Engineer: The target is a histone-lysine N-methyltransferase from Helotiales, possibly just one domain of it: MSATAEGTCQTCHKPGNKLKCTNCSATYYCDTACQKSDWPLHKTRCKFLQNHPSGATSTTNGSADPQPQTIPCVIITASPTSYAKTFLPSTHPIFNTRALPITTKIGYPLVMARMAEHLPRGPATDNQHATWLNIDPGSGFAPEHWQGGIGDVVVASADGTPLYLDTLGAITDYVSSILDEFGEGKGAPRHMYSRAALDTEYLEA

The starting design is an 80-residue minibinder: SEAAEFVERLLARRGFDLPVEILLVYIVSDDVSVYVARDIESGQPRYYAILYDASRPPIMQINLFYSRRKALRFGRRLAR

Co-folded model of the target and the binder:
Amino acid sequence: MSATAEGTCQTCHKPGNKLKCTNCSATYYCDTACQKSDWPLHKTRCKFLQNHPSGATSTTNGSADPQPQTIPCVIITASPTSYAKTFLPSTHPIFNTRALPITTKIGYPLVMARMAEHLPRGPATDNQHATWLNIDPGSGFAPEHWQGGIGDVVVASADGTPLYLDTLGAITDYVSSILDEFGEGKGAPRHMYSRAALDTEYLEA
Amino acid sequence: SEAAEFVERLLARRGFDLPVEILLVYIVSDDVSVYVARDIESGQPRYYAILYDASRPPIMQINLFYSRRKALRFGRRLAR
């Protein structure tokens, strides 16, 4: 009775709240207004938490199978750009980060993390595909800290489903096409901000 | 770069003696890589999507395109 769960409001950060998302049971709000305003950001994370409930990490396989690196992901190396397969556990901190805004807009939310911090700027640490995936949907510019000194990055699907090499290639190529539209002086190409457009042009064979 | 030198050697085996710029590499497995490259000497936009499989016997597939986007699209199909 006295052990009612409480949490910090995801929106306003006030502590001691009992209202939570009924779908994932892990996100707290001080009221329904905060909850509604958070939904566009929470939507993808909510799906991840449903796919990989806390404490539901694979445990007992008993065989010589690979240990719990269960989510296929992609490393993008800097200069020259290469994509390599890797695996992350569902508990990896990357899955608690916000999805990249442009990828959310095109309906395939991705998360990204640097493999090293504080790298010097220069051709050896430039990572053009990481920069592209970090562009702002409204302006077409990436934040300053994503424009150089990046090095290698790991990229995963924000909802915890597998991310394959060809899928990332298609998404990145699509984002490159969006960036070309900004260069045409047309402003944000909002007709390209849909999963259906991505699927039709790039993901279907 | 090492990737560019390797692709140049693969192209030379097929009679293409051209320097290239590497646009993208897919490291599919220990034995299988896909390269998307641009011919930097001609001045005309020529692009290559190359599958290299180091299995026995080695398999090499070279596809030429005049569009950067078509070459990139074909390259990711090879990496499936």

Analyst: All the structures and binding effects here come from prediction, with none measured in a laboratory.

Engineer: In the binder's first strand, Y26 rests against the target's Y83 and L165. Tell me what Y26W does to predicted affinity.

Analyst: Lowers it sharply. The variant has no reliable docked position, so there are no new contacts to interpret. Tryptophan's larger ring system may not fit the space that tyrosine occupies.

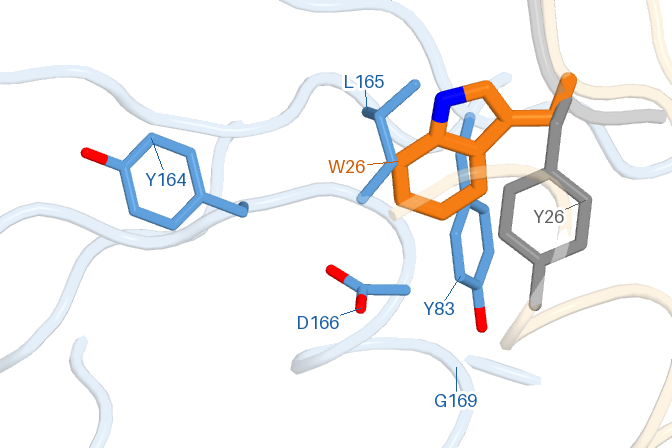
Y26W laid onto the earlier pose near target Y83, Y164, L165, D166 and G169, with the old side chain gray, the new one orange and target residues blue. The close-ups each come from a single predicted structure, whose polar contacts are dashed; the text follows the consensus of the predictions, so the two can differ.

Engineer: The binder's V25 makes backbone hydrogen bonds with target T81 and Y83 and touches S82. True or false: V25S is predicted to cost some binding.

Analyst: True, and the modelled loss is large, again with no trustworthy placement. Serine is smaller, more polar and less inclined to form a strand than valine, which could undermine that backbone pairing. The starting design remains the incumbent.

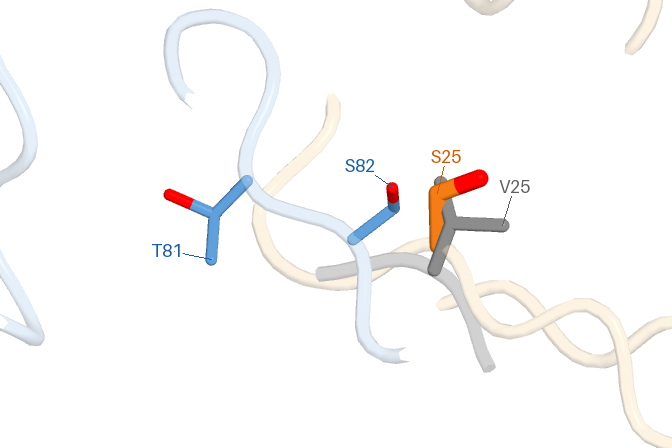
V25S laid onto the earlier pose beside target T81 and S82.

Engineer: On the same strand, L24 contacts target T81, Y83 and H129. Compared with the incumbent, does L24Q improve predicted binding?

Analyst: No, it is on a par, and the swap is not kept. Glutamine retains only the Y83 contact, and the pose shifts. The binder's V25 loses its hydrogen bond to target T81, while its Y26 reaches target G169, perhaps in compensation.

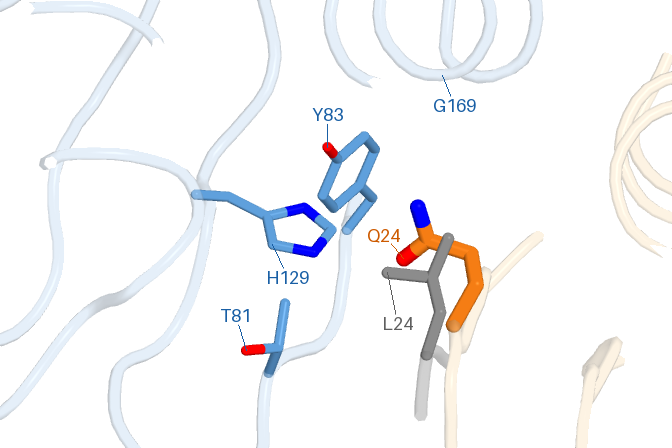
L24Q with target T81, Y83, H129 and G169.

Engineer: Back to V25, paired with target T81 and Y83 and lying against S82. Which way does V25I shift predicted affinity?

Analyst: Upward, by a lot, making this the incumbent. Isoleucine has the same partners, so the contacts alone don't explain the gain. It keeps valine's strand-friendly branching and adds a carbon, which plausibly fills the space more snugly.

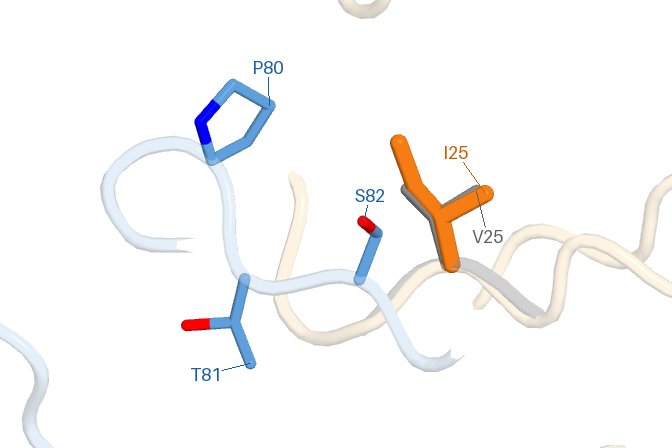
V25I near target P80, T81 and S82, with the old binder laid onto the new pose.

Engineer: Y26 still lies against target Y83 and L165. Predicted gain, loss or no change from Y26M?

Analyst: Loss. Methionine keeps the Y83 contact but gives up L165. Together with the tryptophan result, that suggests tyrosine has the right size and shape to span both residues.

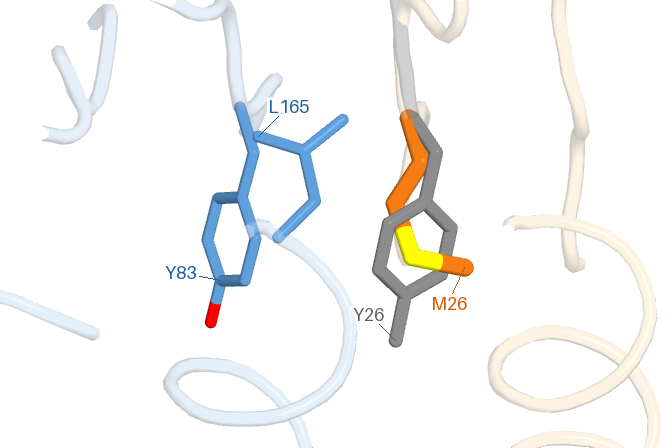
Y26M with target Y83 and L165, with the old binder laid onto the new pose.

Engineer: I27 pairs its backbone with target Y83 and touches A84, while R68, in the binder's second helix, has no lasting target contact. Up, down or flat: what is predicted for I27H with R68K?

Analyst: Up, and both swaps enter the incumbent. H27 keeps the old contacts, reaches target T8, and hydrogen bonds to target H13 and S82. K68 stays off the target. Histidine's polar ring may suit those polar neighbours, but neither swap appears alone, so the credit cannot be assigned.

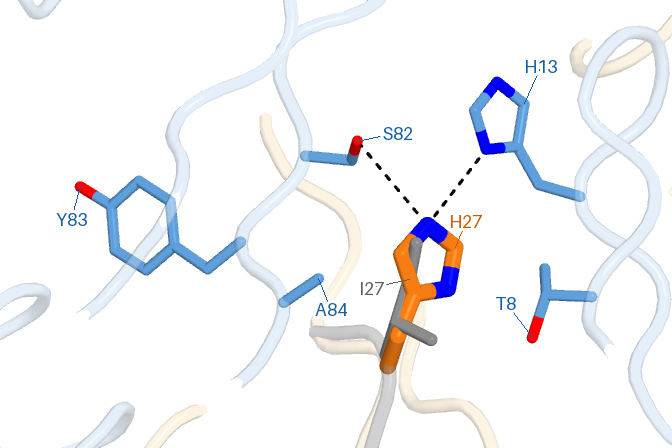
I27H among target T8, H13, S82, Y83 and A84, with the old binder laid onto the new pose.

Engineer: The binder's last residue, R80, forms a salt bridge with target D166 and a hydrogen bond to the backbone of target L203. What does R80W do to expected affinity?

Analyst: Leaves it about unchanged, so arginine stays. Tryptophan only grazes D166, and the binder's R9 ends up near target K14, a like charge. The lost bonds seem dispensable, perhaps because a chain end is mobile and exposed to water.

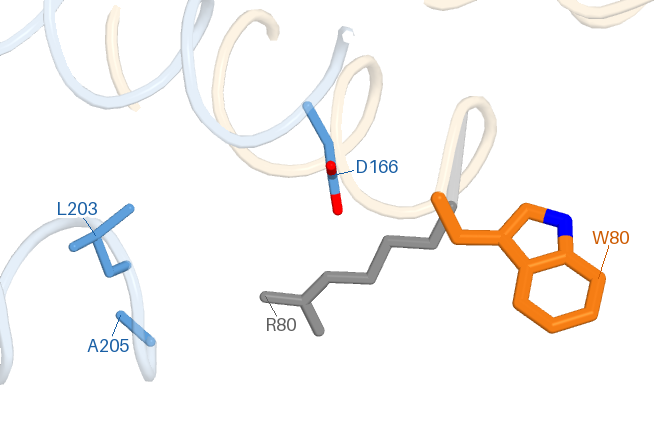
R80W near target D166, L203 and A205.

Engineer: In the binder's first helix, A3 sits against target H13. True or false: A3R would cost some predicted binding.

Analyst: True, the model has binding weaken. Arginine contacts target P80 instead of H13. A long, charged side chain probably cannot settle into the spot that a methyl group fills.

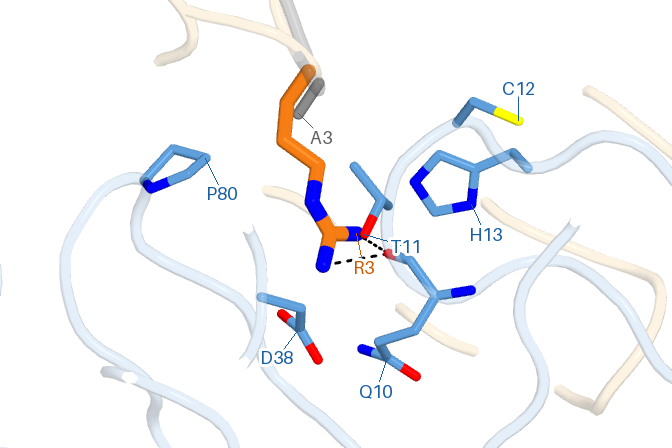
A3R near target Q10, T11, C12, H13, D38 and P80.

Engineer: Q61, in the binder's fourth strand, has no consistent contact with the target. Does Q61D improve on the incumbent's predicted binding?

Analyst: Yes, and it becomes the new incumbent. Aspartate makes no steady contact either, though the binder's R76 regains a contact with target G169 that it had at the start. Any effect is presumably indirect, and the contacts offer no clear explanation.

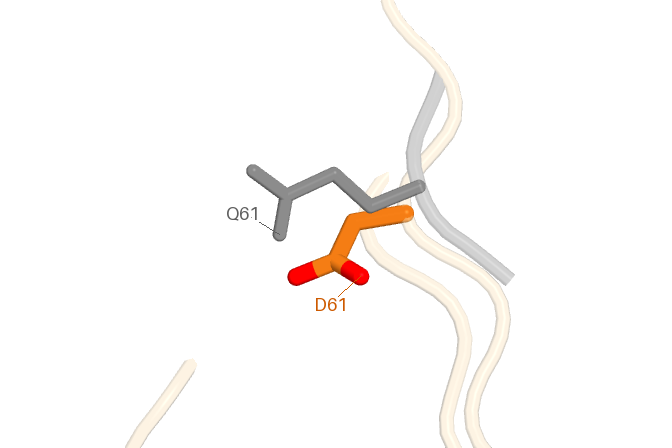
Q61D, with no target residue close enough to be drawn.

Engineer: The binder's E2 brushes target T11, C12 and C34, and its loop residue D31 brushes target P15. In which direction do E2K and D31N together move predicted affinity?

Analyst: Neither, so they are left behind. K2 settles against T11 and C12, and N31 hydrogen bonds to target E6. These contacts may be too peripheral to add much.

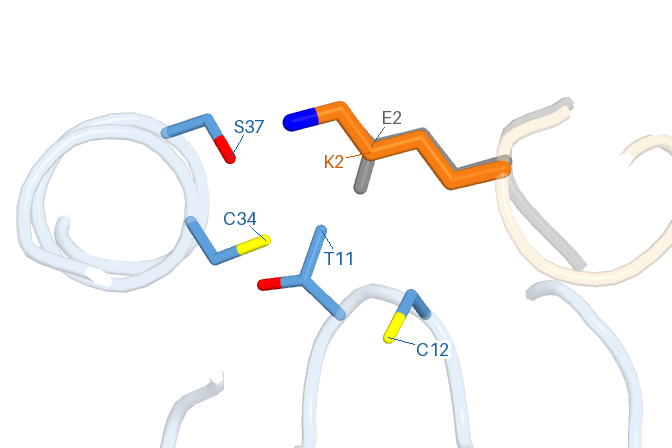
E2K near target T11, C12, C34 and S37.

Engineer: I59 and M60, in the fourth strand, both lack regular target contacts. Gain, loss or no change in the model from I59A with M60F?

Analyst: No change, and the incumbent stands. Neither new residue engages the target. Elsewhere, the binder's R77 gains a hydrogen bond to the backbone of target A205 and its A54 loses contact with target P15, which may even out.

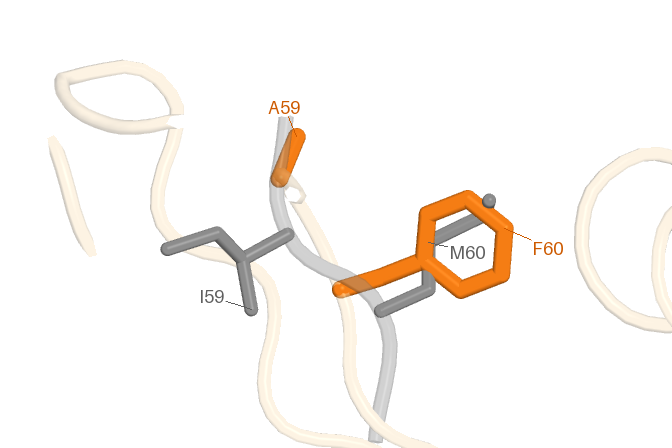
I59A and M60F, with no target residue near enough to show.

Engineer: The binder's I22 touches target P80. Its I25 now lies against target H13, P80 and S82, with the backbone paired to T81 and Y83. Up, down or flat for predicted binding with I22L and I25E?

Analyst: Down, steeply. L22 loses its hold on P80. E25 keeps the backbone bonds and S82 but loses H13 and P80, and the binder's A54 leaves target P15. A charge in a hydrophobic side chain's place could be costly, in keeping with the serine result, though I22L may share the blame.

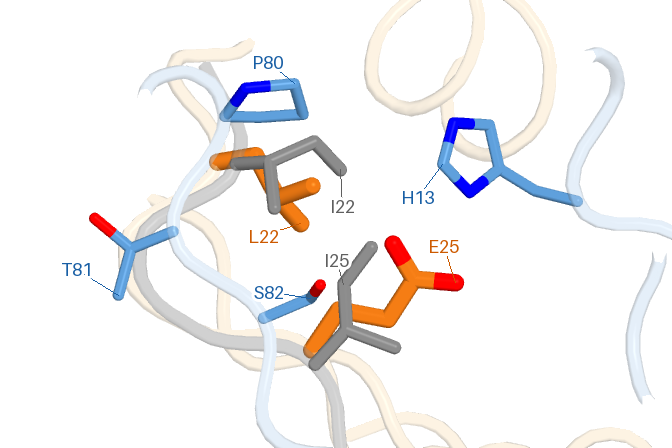
I25E and I22L near target H13, P80, T81 and S82.

Engineer: Neither F16, in a binder loop, nor I62, in the fourth strand, makes steady target contact. Tell me what F16E with I62Y does to computed affinity.

Analyst: Leaves it much the same, and neither is adopted. Both new residues also stay off the target, which probably explains the indifference.

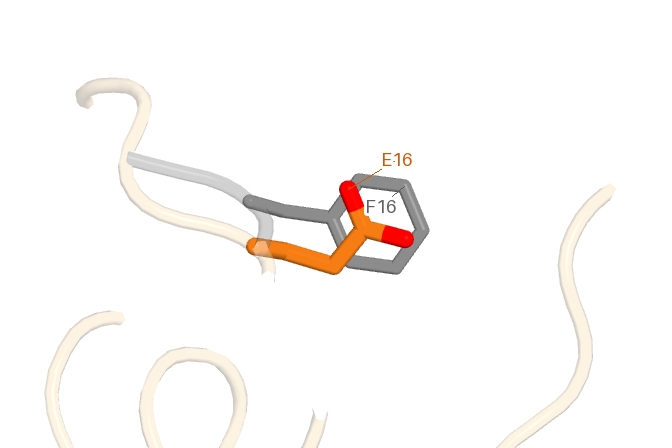
F16E, with no target residue within drawing range.

Engineer: F74, in the second helix, has no persistent target contact. True or false: F74E would cost predicted binding.

Analyst: False; modelled binding is retained, though the incumbent stays. Glutamate doesn't engage the target either, so the interface seems insensitive to this swap.

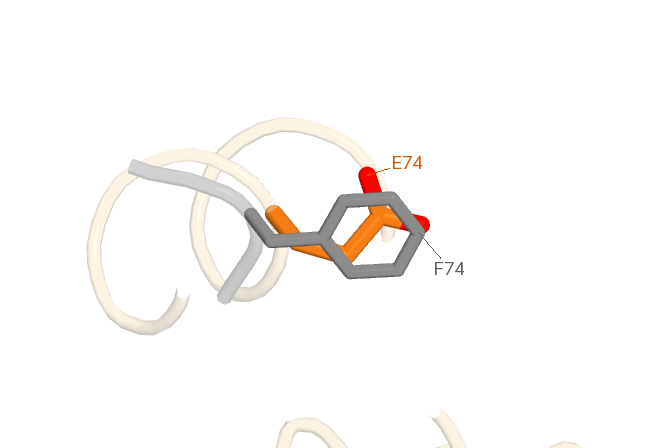
F74E, with no target residue close enough to appear.

Engineer: The binder's V28 has a backbone hydrogen bond to target K85, and its R69 skims target Y202. Do V28L and R69K together improve predicted binding?

Analyst: No, it is level with the incumbent, which stays. Both contacts persist, as suits a backbone bond and a conservative exchange of positive residues. The binder's R80 picks up a hydrogen bond to the backbone of target L203, while its A54 loses target P15.

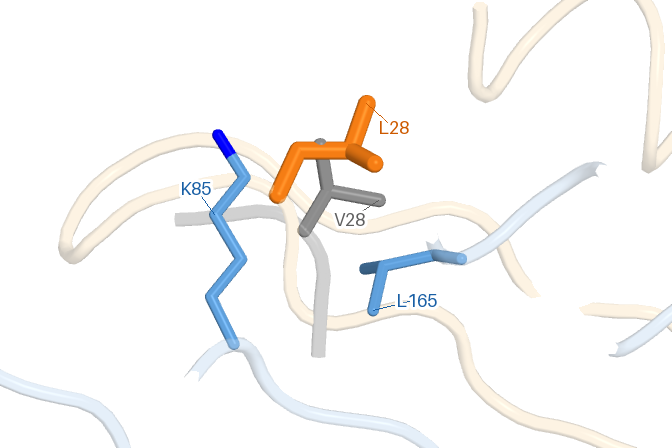
V28L near target K85 and L165.

Engineer: S29, in the first strand, only just reaches target T8. Which way does S29M shift expected affinity?

Analyst: Neither way, so it is not carried forward. Methionine also only grazes T8, so its extra length apparently finds little to grip.

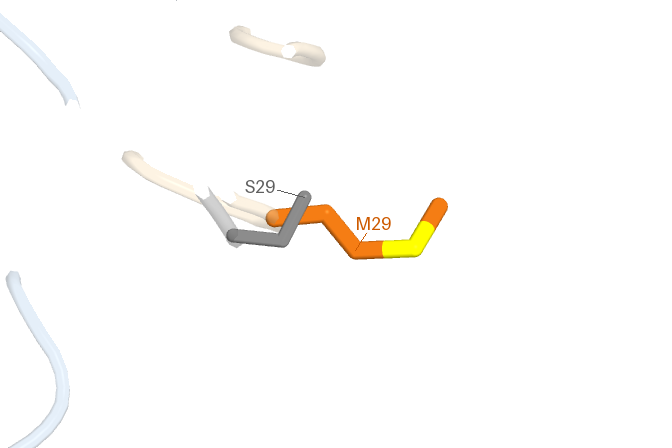
S29M, with no target residue close enough to be drawn.

Engineer: Which design comes out best overall?

Analyst: The one carrying V25I, I27H, Q61D and R68K. It is predicted to bind far better than the start, with a confidently modelled interface: SEAAEFVERLLARRGFDLPVEILLIYHVSDDVSVYVARDIESGQPRYYAILYDASRPPIMDINLFYSKRKALRFGRRLAR

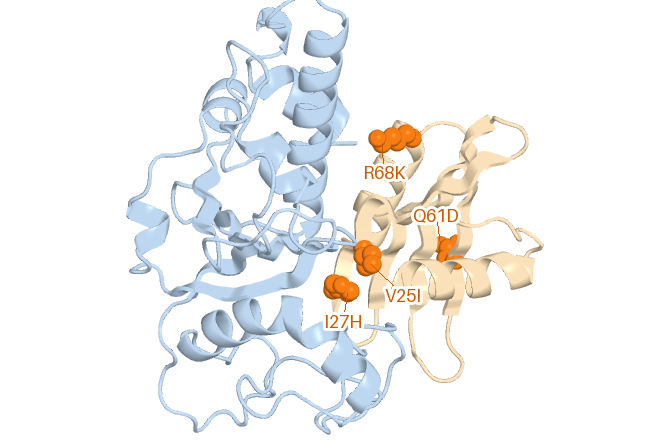
The whole final complex, with the target pale blue, the binder pale orange and side chains that differ from the start as orange spheres.

Engineer: What does this target want from a binder?

Analyst: The predictions favor a binder strand that pairs with the target's strand, with backbone bonds from positions 25, 27 and 28 to target T81, Y83 and K85. Position 25 does best with a branched hydrophobic side chain, isoleucine over valine, against target H13, P80 and S82. Position 26 prefers tyrosine, spanning target Y83 and L165. Binder position 3 favors small alanine beside target H13, and I22 is worth keeping against target P80.

Histidine at 27 with lysine at 68 is favored as a pair, although the histidine's added hydrogen bonds are absent from the final model. Aspartate at 61 helps for unclear reasons. The binder's second helix supplies another patch, where R76 lies along target D166, G169 and A170 and forms a salt bridge with D173, but no variant tests that arginine.

The predictions argue against serine at 25, glutamate there together with leucine at 22, tryptophan or methionine at 26, and arginine at 3. Positions 24 and 80 tolerate the swaps tried, and most other changes at the rim or away from the interface make little predicted difference.